Fitting a nanobody to an acidic helical surface

The target, an HPt domain-containing protein from Rhodobacterales, presents helices and a connecting loop on which acidic side chains lie among nonpolar ones. Covering nonpolar surface is rewarding, but stripping water from a carboxylate is costly, and here a binder must manage both at once. All structures and outcomes below come from computer prediction, with no laboratory measurement.

Target sequence: MSGLQLSSSALIRLRAGFLRVHVERHDRMEEILAAARAGEASSDDLSEAQTILHRIAGAAGSLGLAPLGDAARETELVFIAVLEDGQGEVQECITALDWFLGLSLDYCDAA

Starting nanobody sequence: DVQLQASGGGSVQAGGSLRLSCVASQNVLRFPLLGWYRQVPGSQRERVALIFSGYIDYAGSVEGRFTISRDNAKNSIYLQMNNLKPEDSAVYYCRALRGSAYWGQGTQVTVSS

Predicted structure:
């Protein structure tokens, strides 16, 4: 990413757009967390959370939101271990997602 | 290759305390997720306590009575179990996850009335 440079006004606009979408992403992942705690989350629900985490991890750092991006990446790695590699337990996704959403909430108000 | 060695189980009367230890063959800081599960025969393993990136998550049935901690210098995690109840009787397993998942050998905890 070393070749990508954005003007200050472009960066501000991209960050604002990201943060508006972030509220929707946060709320959807809260729904998935609640379903998972109830034993009602489908594999599709968990895969959706993984996809959202991947997108946050890929974008947030370049928008000046590195703590959010780093947290999303750490959480995504648990989902990969569980969903792709068959190595973890769904409860571990629940624990990681709960941690992520605690941090993520701070970025819902920043919009 | 990661090995986890759990110890510290035993028999105690209700209201008693035990401290479980789990020593890893590699640096515990390399595992973003560490913790303890337990299993009663005929049941699924259940979460007791997990550490994820500094976040500590306890099962509701043990919150306030159990404390998970880690000692990075000794490559160890611990579970301090206070005010033990008969329903805490189980085999306790330590757990680590970083890409691959690792379980320790179980250590039996038996709490009598």

Numbering is sequential along each chain, without an antibody scheme. Every edit is to the binder, and each design is built on and compared with the baseline, the best design so far.

The first design combines F52V and S53F in CDR2 with L97M and G99F in CDR3. Phe52 lies against the target's Glu74, Val78, Ala96 and Trp99, Ser53 against its Trp99, and Leu97 against its Ala81, which Gly99 only grazes. The probable effect on binding is a large impairment. No reliable pose emerges. Losing the broad ring at 52 is a plausible cause, though any of the edits could contribute.

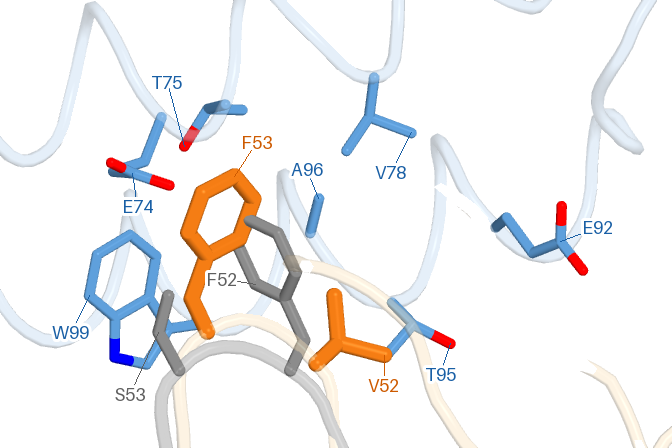
F52V and S53F laid onto the baseline pose near the target's Glu74, Val78 and Trp99, with old side chains gray, new ones orange and target residues blue. In every panel, a dashed line is a polar contact in that particular model; the text goes by what most predictions agree on, which may be fewer bonds.

L33A shortens a CDR1 leucine that rests on the target's Glu92. Carrying it, the nanobody is probably a much weaker binder than the baseline. The model cannot place it with confidence, which suggests that the leucine fills space a methyl group cannot.

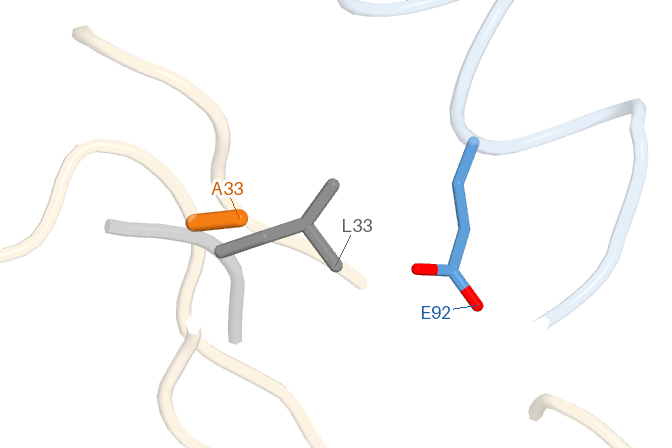
L33A beside the target's Glu92.

L50F and S53G alter CDR2 residues that touch the target's Thr95 and Trp99, respectively. This mutant should bind far less avidly than the baseline. Phe50 reaches the target's Glu92 as well as Thr95, but Gly53 scarcely meets Trp99, and the binder's Tyr55 and Asp57 lose their hydrogen bonds. The larger ring may displace its neighbors, and new contacts elsewhere do not appear to compensate.

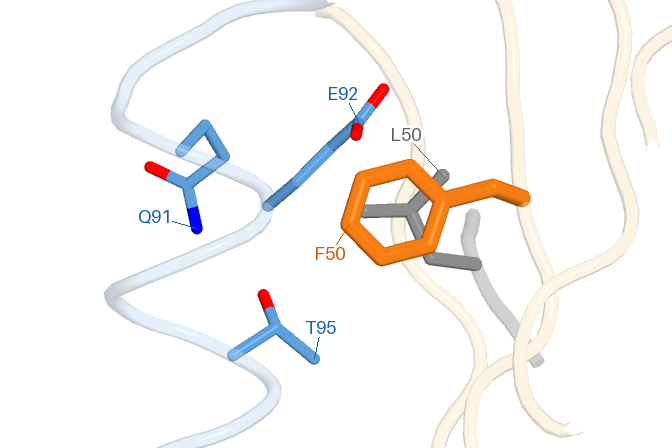
L50F with the target's Gln91, Glu92 and Thr95.

The next design joins F52V, S53Y, L97M and S100L. Phe52 and Ser53 share the target's Trp99, Leu97 meets its Ala81, and Ser100 brushes its Gln87. The set is predicted to be highly unfavorable for binding. It yields no dependable pose, and because it repeats F52V and L97M, it does not separate those suspects.

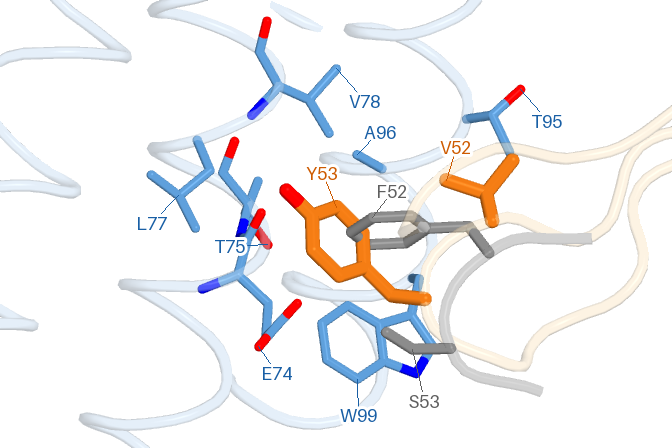
F52V and S53Y laid onto the baseline pose near the target's Glu74, Val78 and Trp99.

L97W puts an indole in place of the leucine on the target's Ala81. In the prediction, binding deteriorates sharply. No convincing complex forms, perhaps because so large a ring cannot fit between CDR3 and the helix.

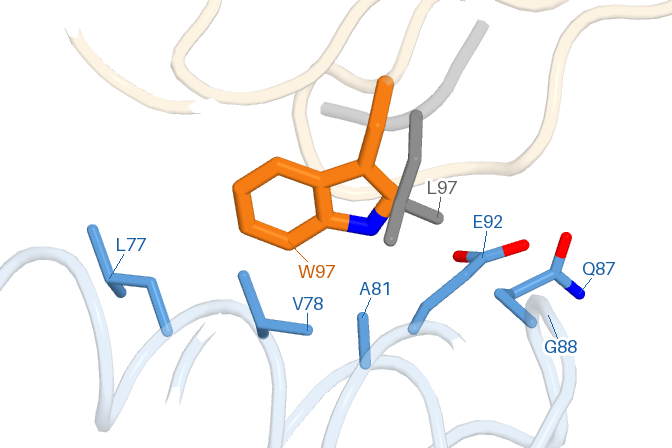
L97W among the target's Leu77, Val78 and Ala81.

P32H replaces a CDR1 proline that grazes the target's Glu74, and L50H replaces the leucine on its Thr95. A plain impairment of binding is probable. His32 meets the target's Leu77, and His50 spreads over its Gln91 and Glu92 and hydrogen bonds to Thr95, while the binder's Asp57 loses its packing on Thr95. These contacts do not readily explain the decline.

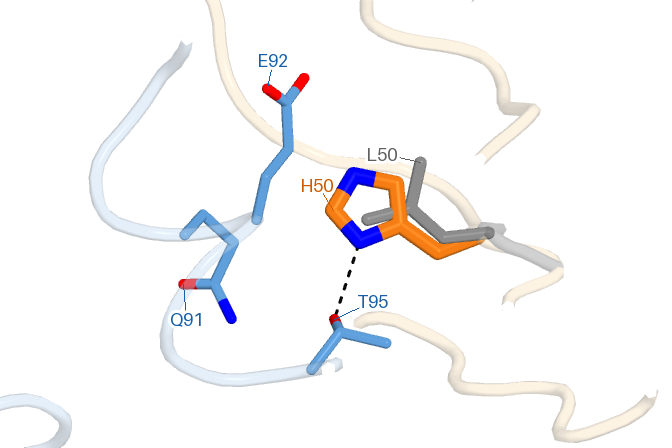
L50H with the target's Gln91, Glu92 and Thr95.

L50Y, Y55D, L97G and G99S come together. Leu50 touches the target's Thr95, Tyr55 covers its Thr95 and Trp99 and hydrogen bonds to its Asp98, and Leu97 and Gly99 lie by its Ala81. The result is probably a far weaker binder than the baseline. Its pose is unresolved. An aspartate facing the target's Asp98 could be repelled, and glycine at 97 gives up all side-chain packing.

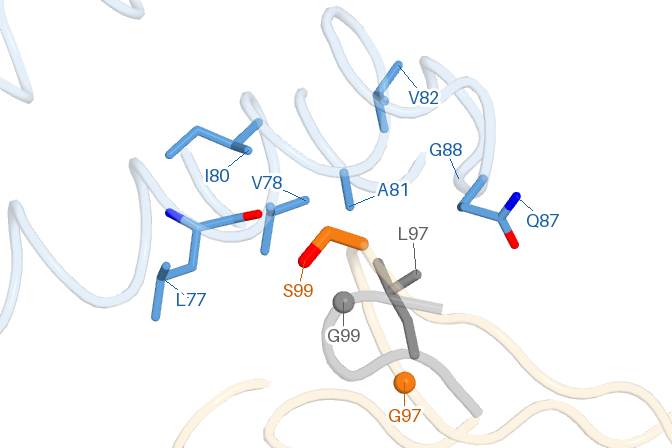
G99S and L97G laid onto the baseline pose near the target's Leu77, Val78 and Ala81.

F52L changes the ring between the target's Val78 and Trp99, and A101Q changes a CDR3 residue whose backbone hydrogen bonds to its Gln87. The mutant should bind much less avidly than the baseline. No trustworthy pose is found. Leucine may be a poor substitute for a flat ring, or glutamine may crowd the target's loop.

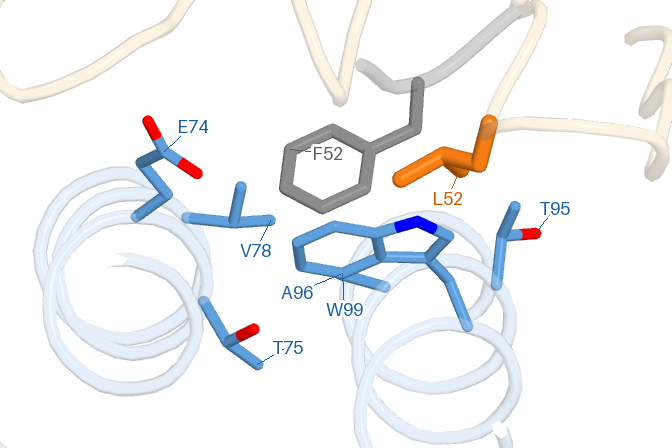
F52L among the target's Glu74, Val78, Ala96 and Trp99.

L97V trims the leucine on the target's Ala81 by one carbon. It is predicted to be favorable for binding, and it enters the baseline. Val97 itself makes only glancing contacts, but the binder's Pro32 now rests on the target's Glu74 and Leu77, and the binder's Leu33 gains the target's Val78. Ala101 of the binder gives up its hydrogen bond to the target's Gln87. The smaller side chain seems to let CDR1 settle against the helix, consistent with the penalty for tryptophan.

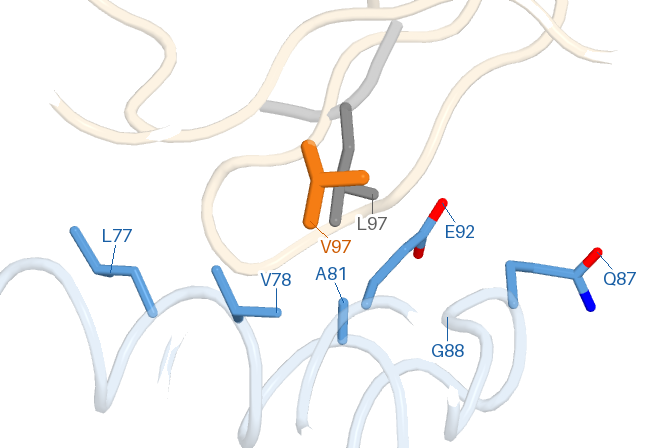
L97V among the target's Leu77, Val78 and Ala81.

The following design carries P32S, L50D, S53T and A101D. On the target, Pro32 covers Glu74 and Leu77, Leu50 covers Glu92 and Thr95, Ser53 hydrogen bonds to Glu74, and the backbone of Ala101 bonds to Asp85. Modelled binding deteriorates severely. The complex has no settled geometry, plausibly because both new carboxylates would sit near acidic target residues.

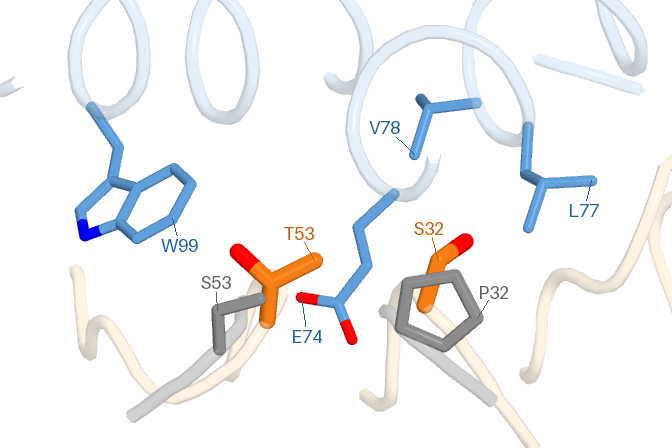
P32S and S53T laid onto the baseline pose near the target's Glu74, Leu77 and Trp99.

F52I and S100V introduce branched aliphatic side chains. Phe52 now also touches the target's Thr75, and Ser100 hydrogen bonds to its Asp85. A large loss of binding is the probable result. The model offers no firm pose, so the missing ring and the missing hydroxyl remain equally open explanations.

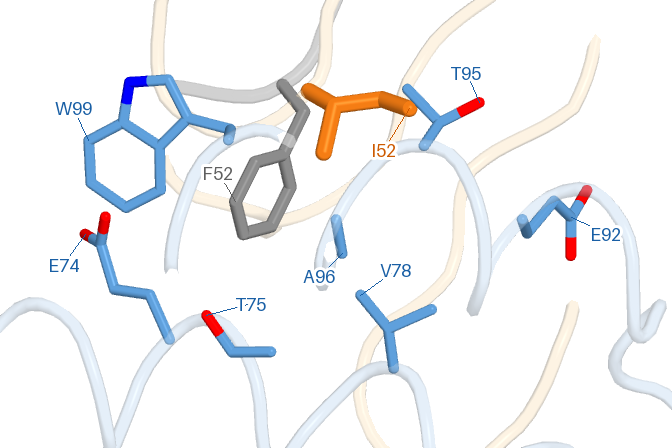
F52I laid onto the baseline pose near the target's Thr75, Val78 and Trp99.

S53R and S100N replace the serines that hydrogen bond to the target's Glu74 and Asp85. Carrying both, the nanobody is probably a stronger binder, and it becomes the baseline. Arg53 forms a salt bridge with Glu74 and lies along the target's Ala71 and Trp99. Asn100 rests on Asp85, and the binder's Gly99 gains a backbone hydrogen bond to the target's Ala81. Arginine plausibly suits a spot where an acid adjoins an indole, although its effect is not isolated.

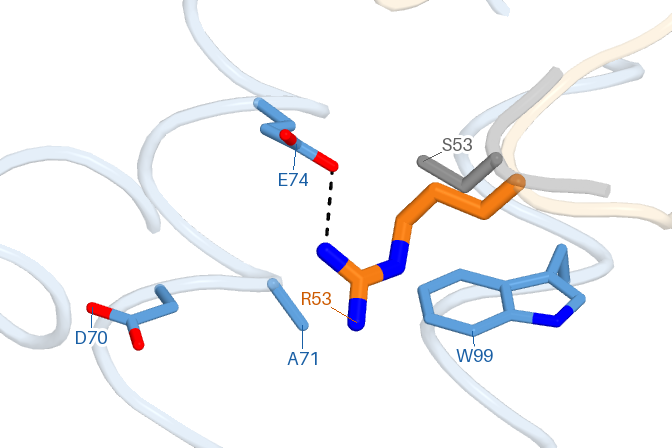
S53R with the target's Ala71, Glu74 and Trp99.

Y55L and G99V come next. Tyr55 hydrogen bonds to the target's Asp98, and Gly99 pairs its backbone with the target's Leu77 and Ala81. This mutant should bind far less avidly than the baseline. Leu55 keeps its packing but cannot bond to Asp98, and Val99 loses the backbone pairing. Either loss could matter, and valine may be unable to adopt the glycine's conformation.

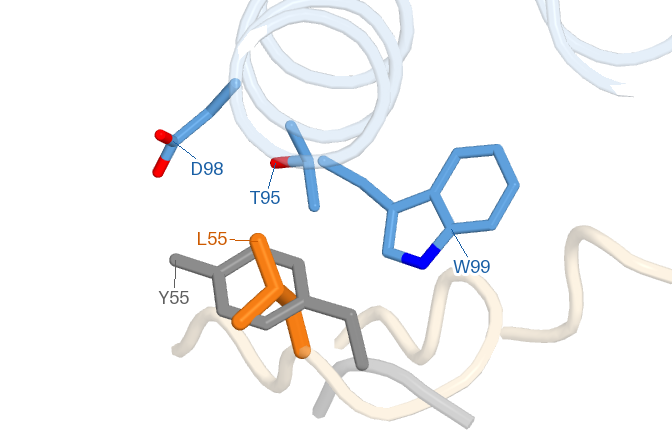
Y55L with the target's Thr95, Asp98 and Trp99.

G99S alone changes that same glycine, paired with the target's Leu77 and Ala81. It is predicted to be roughly neutral for binding, and the baseline keeps glycine. Ser99 retains the bond to Leu77 and trades the one to Ala81 for packing on the target's Ile80. A small side chain appears tolerable here.

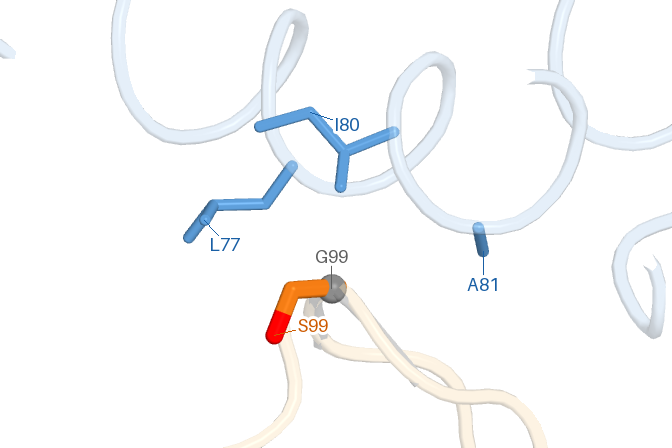
G99S beside the target's Leu77, Ile80 and Ala81.

Another design combines G54D, Y55K, N100S and A101G. Gly54 has no steady partner, Tyr55 bonds to the target's Asp98, and Asn100 and Ala101 both meet its Asp85. Predicted binding improves, and all four edits pass into the baseline. Asp54 hydrogen bonds to the target's Trp99, and Lys55 forms a salt bridge with Asp98 while lying on Trp99. Ser100 makes little contact, and Gly101 keeps the backbone bond to Asp85. Charge pairing is a likely contributor, but the credit cannot be divided. The framework residues Tyr37 and Arg47 also engage the target's Glu89, though they did so in the Y55L and G99V design too.

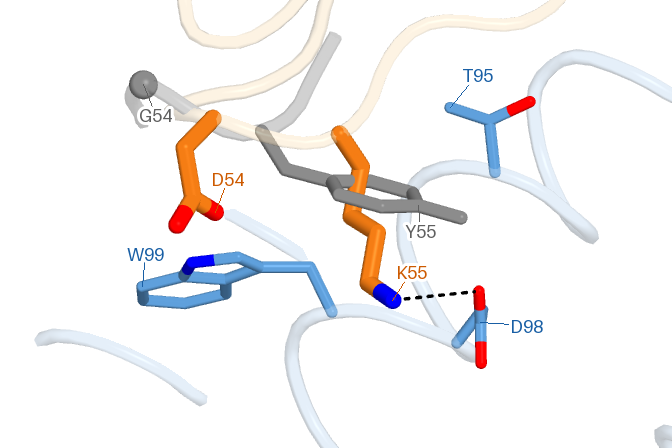
Y55K and G54D with the target's Thr95, Asp98 and Trp99.

L33F, K55Y, D57N and R98H are then applied together. On the target, Leu33 touches Val78 and Glu92, Lys55 pairs with Asp98, Asp57 hydrogen bonds to Gln91, and Arg98 rests on Leu77. The probable effect is a severe impairment of binding. No credible pose remains. Tyrosine served at 55 in earlier baselines, so crowding at 33 or the other changes may matter more.

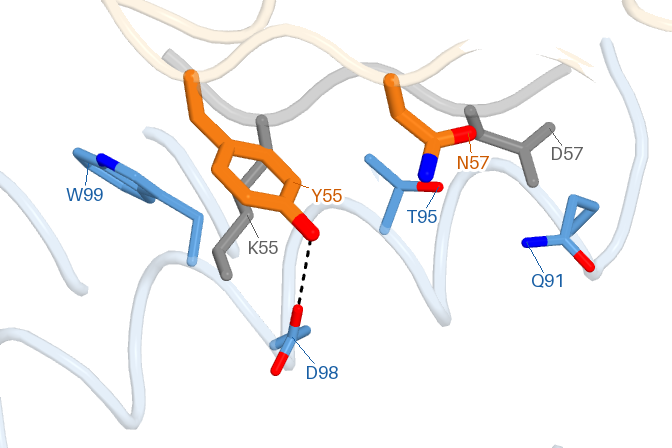
K55Y and D57N near the target's Gln91, Asp98 and Trp99.

L50G, F52Y, D57N and V97T alter residues across the interface. Leu50 and Asp57 meet the target's Gln91, while Phe52 and Val97 share its Val78. This nanobody is probably a much weaker binder than the baseline. Its placement is uncertain, but removing one nonpolar side chain and adding hydroxyls to two others could undermine the packing.

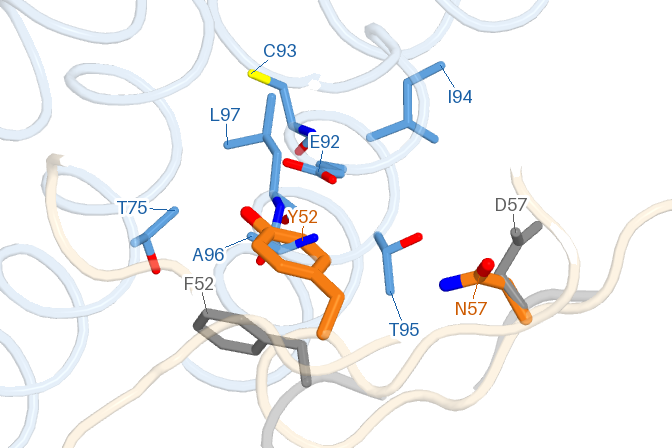
F52Y and D57N laid onto the baseline pose near the target's Thr75, Thr95 and Ala96.

F52T, D57E, R95Y and V97G also involve the residues on the target's Val78 and Gln91, along with the CDR3 arginine that forms a salt bridge to its Glu92. The mutant should bind far less avidly than the baseline. Again no pose is reliable. Nonpolar bulk and a charge pair disappear together, and either loss might suffice.

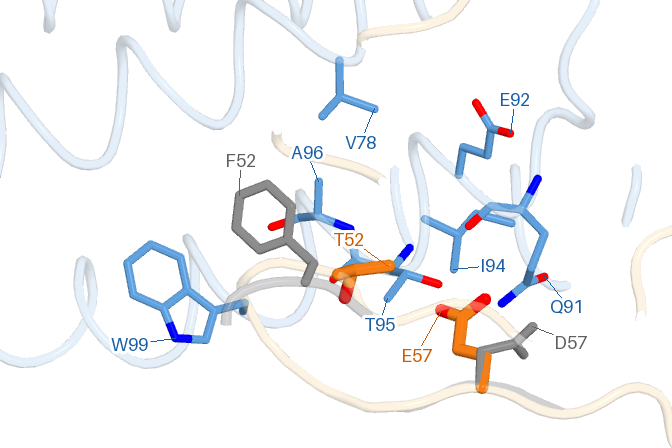
F52T and D57E laid onto the baseline pose near the target's Val78, Gln91 and Trp99.

F52Y adds a hydroxyl to the ring that spans the target's Thr75, Val78 and Trp99, and R98I replaces the arginine on its Leu77. The pair is predicted to be unfavorable for binding. Tyr52 hydrogen bonds to the target's Glu74 but leaves Thr75 and Val78, and Ile98 finds no steady partner. The binder's Pro32 and Gly99 also lose hold of Leu77, and its Asp54 loses the bond to Trp99. The new hydrogen bond apparently does not repay these losses, whichever edit causes them.

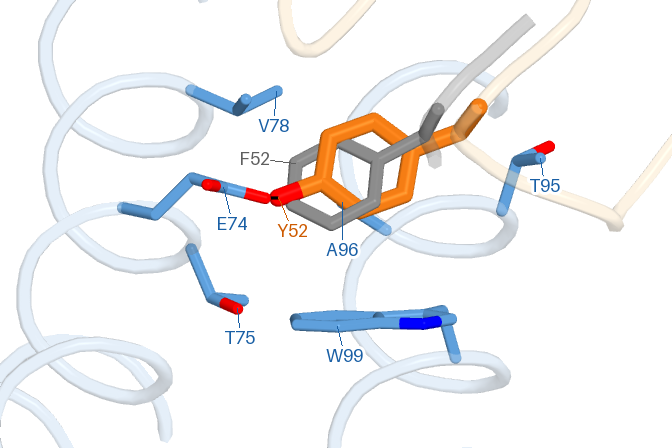
F52Y among the target's Glu74, Thr75, Val78 and Trp99.

The best design overall carries S53R, G54D, Y55K, L97V and A101G, with position 100 back at serine. Its interface is confidently modelled, and it is predicted to bind far better than the starting nanobody.

Final sequence: DVQLQASGGGSVQAGGSLRLSCVASQNVLRFPLLGWYRQVPGSQRERVALIFRDKIDYAGSVEGRFTISRDNAKNSIYLQMNNLKPEDSAVYYCRAVRGSGYWGQGTQVTVSS

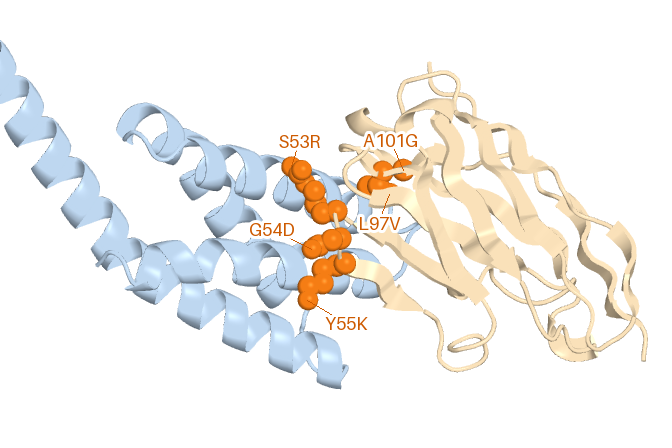
The whole final complex, with the target pale blue, the binder pale orange and the side chains that differ from the start as orange spheres.

The predictions favor a closely fitted nonpolar center with charged partners around it. Phenylalanine at binder position 52 spans the target's Val78, Ala96 and Trp99, and every design replacing it fares worse, though always with other edits present. Single edits support leucine at 33 and a compact valine at 97, both against the target's Val78. Leucine at 50 and proline at 32 are retained with less direct evidence.

Around this center, the predictions favor the binder's Arg53, Lys55 and Arg95 opposite the target's Glu74, Asp98 and Glu92. Aspartates at 54 and 57 hydrogen bond to the target's Trp99 and Gln91, and small residues at 99 and 101 let the CDR3 backbone reach its Leu77 and Asp85. The changes to avoid are a large ring at 97, a truncated side chain at 33 and, more tentatively, loss of phenylalanine at 52, branching at 99 and new acids facing the target's carboxylates.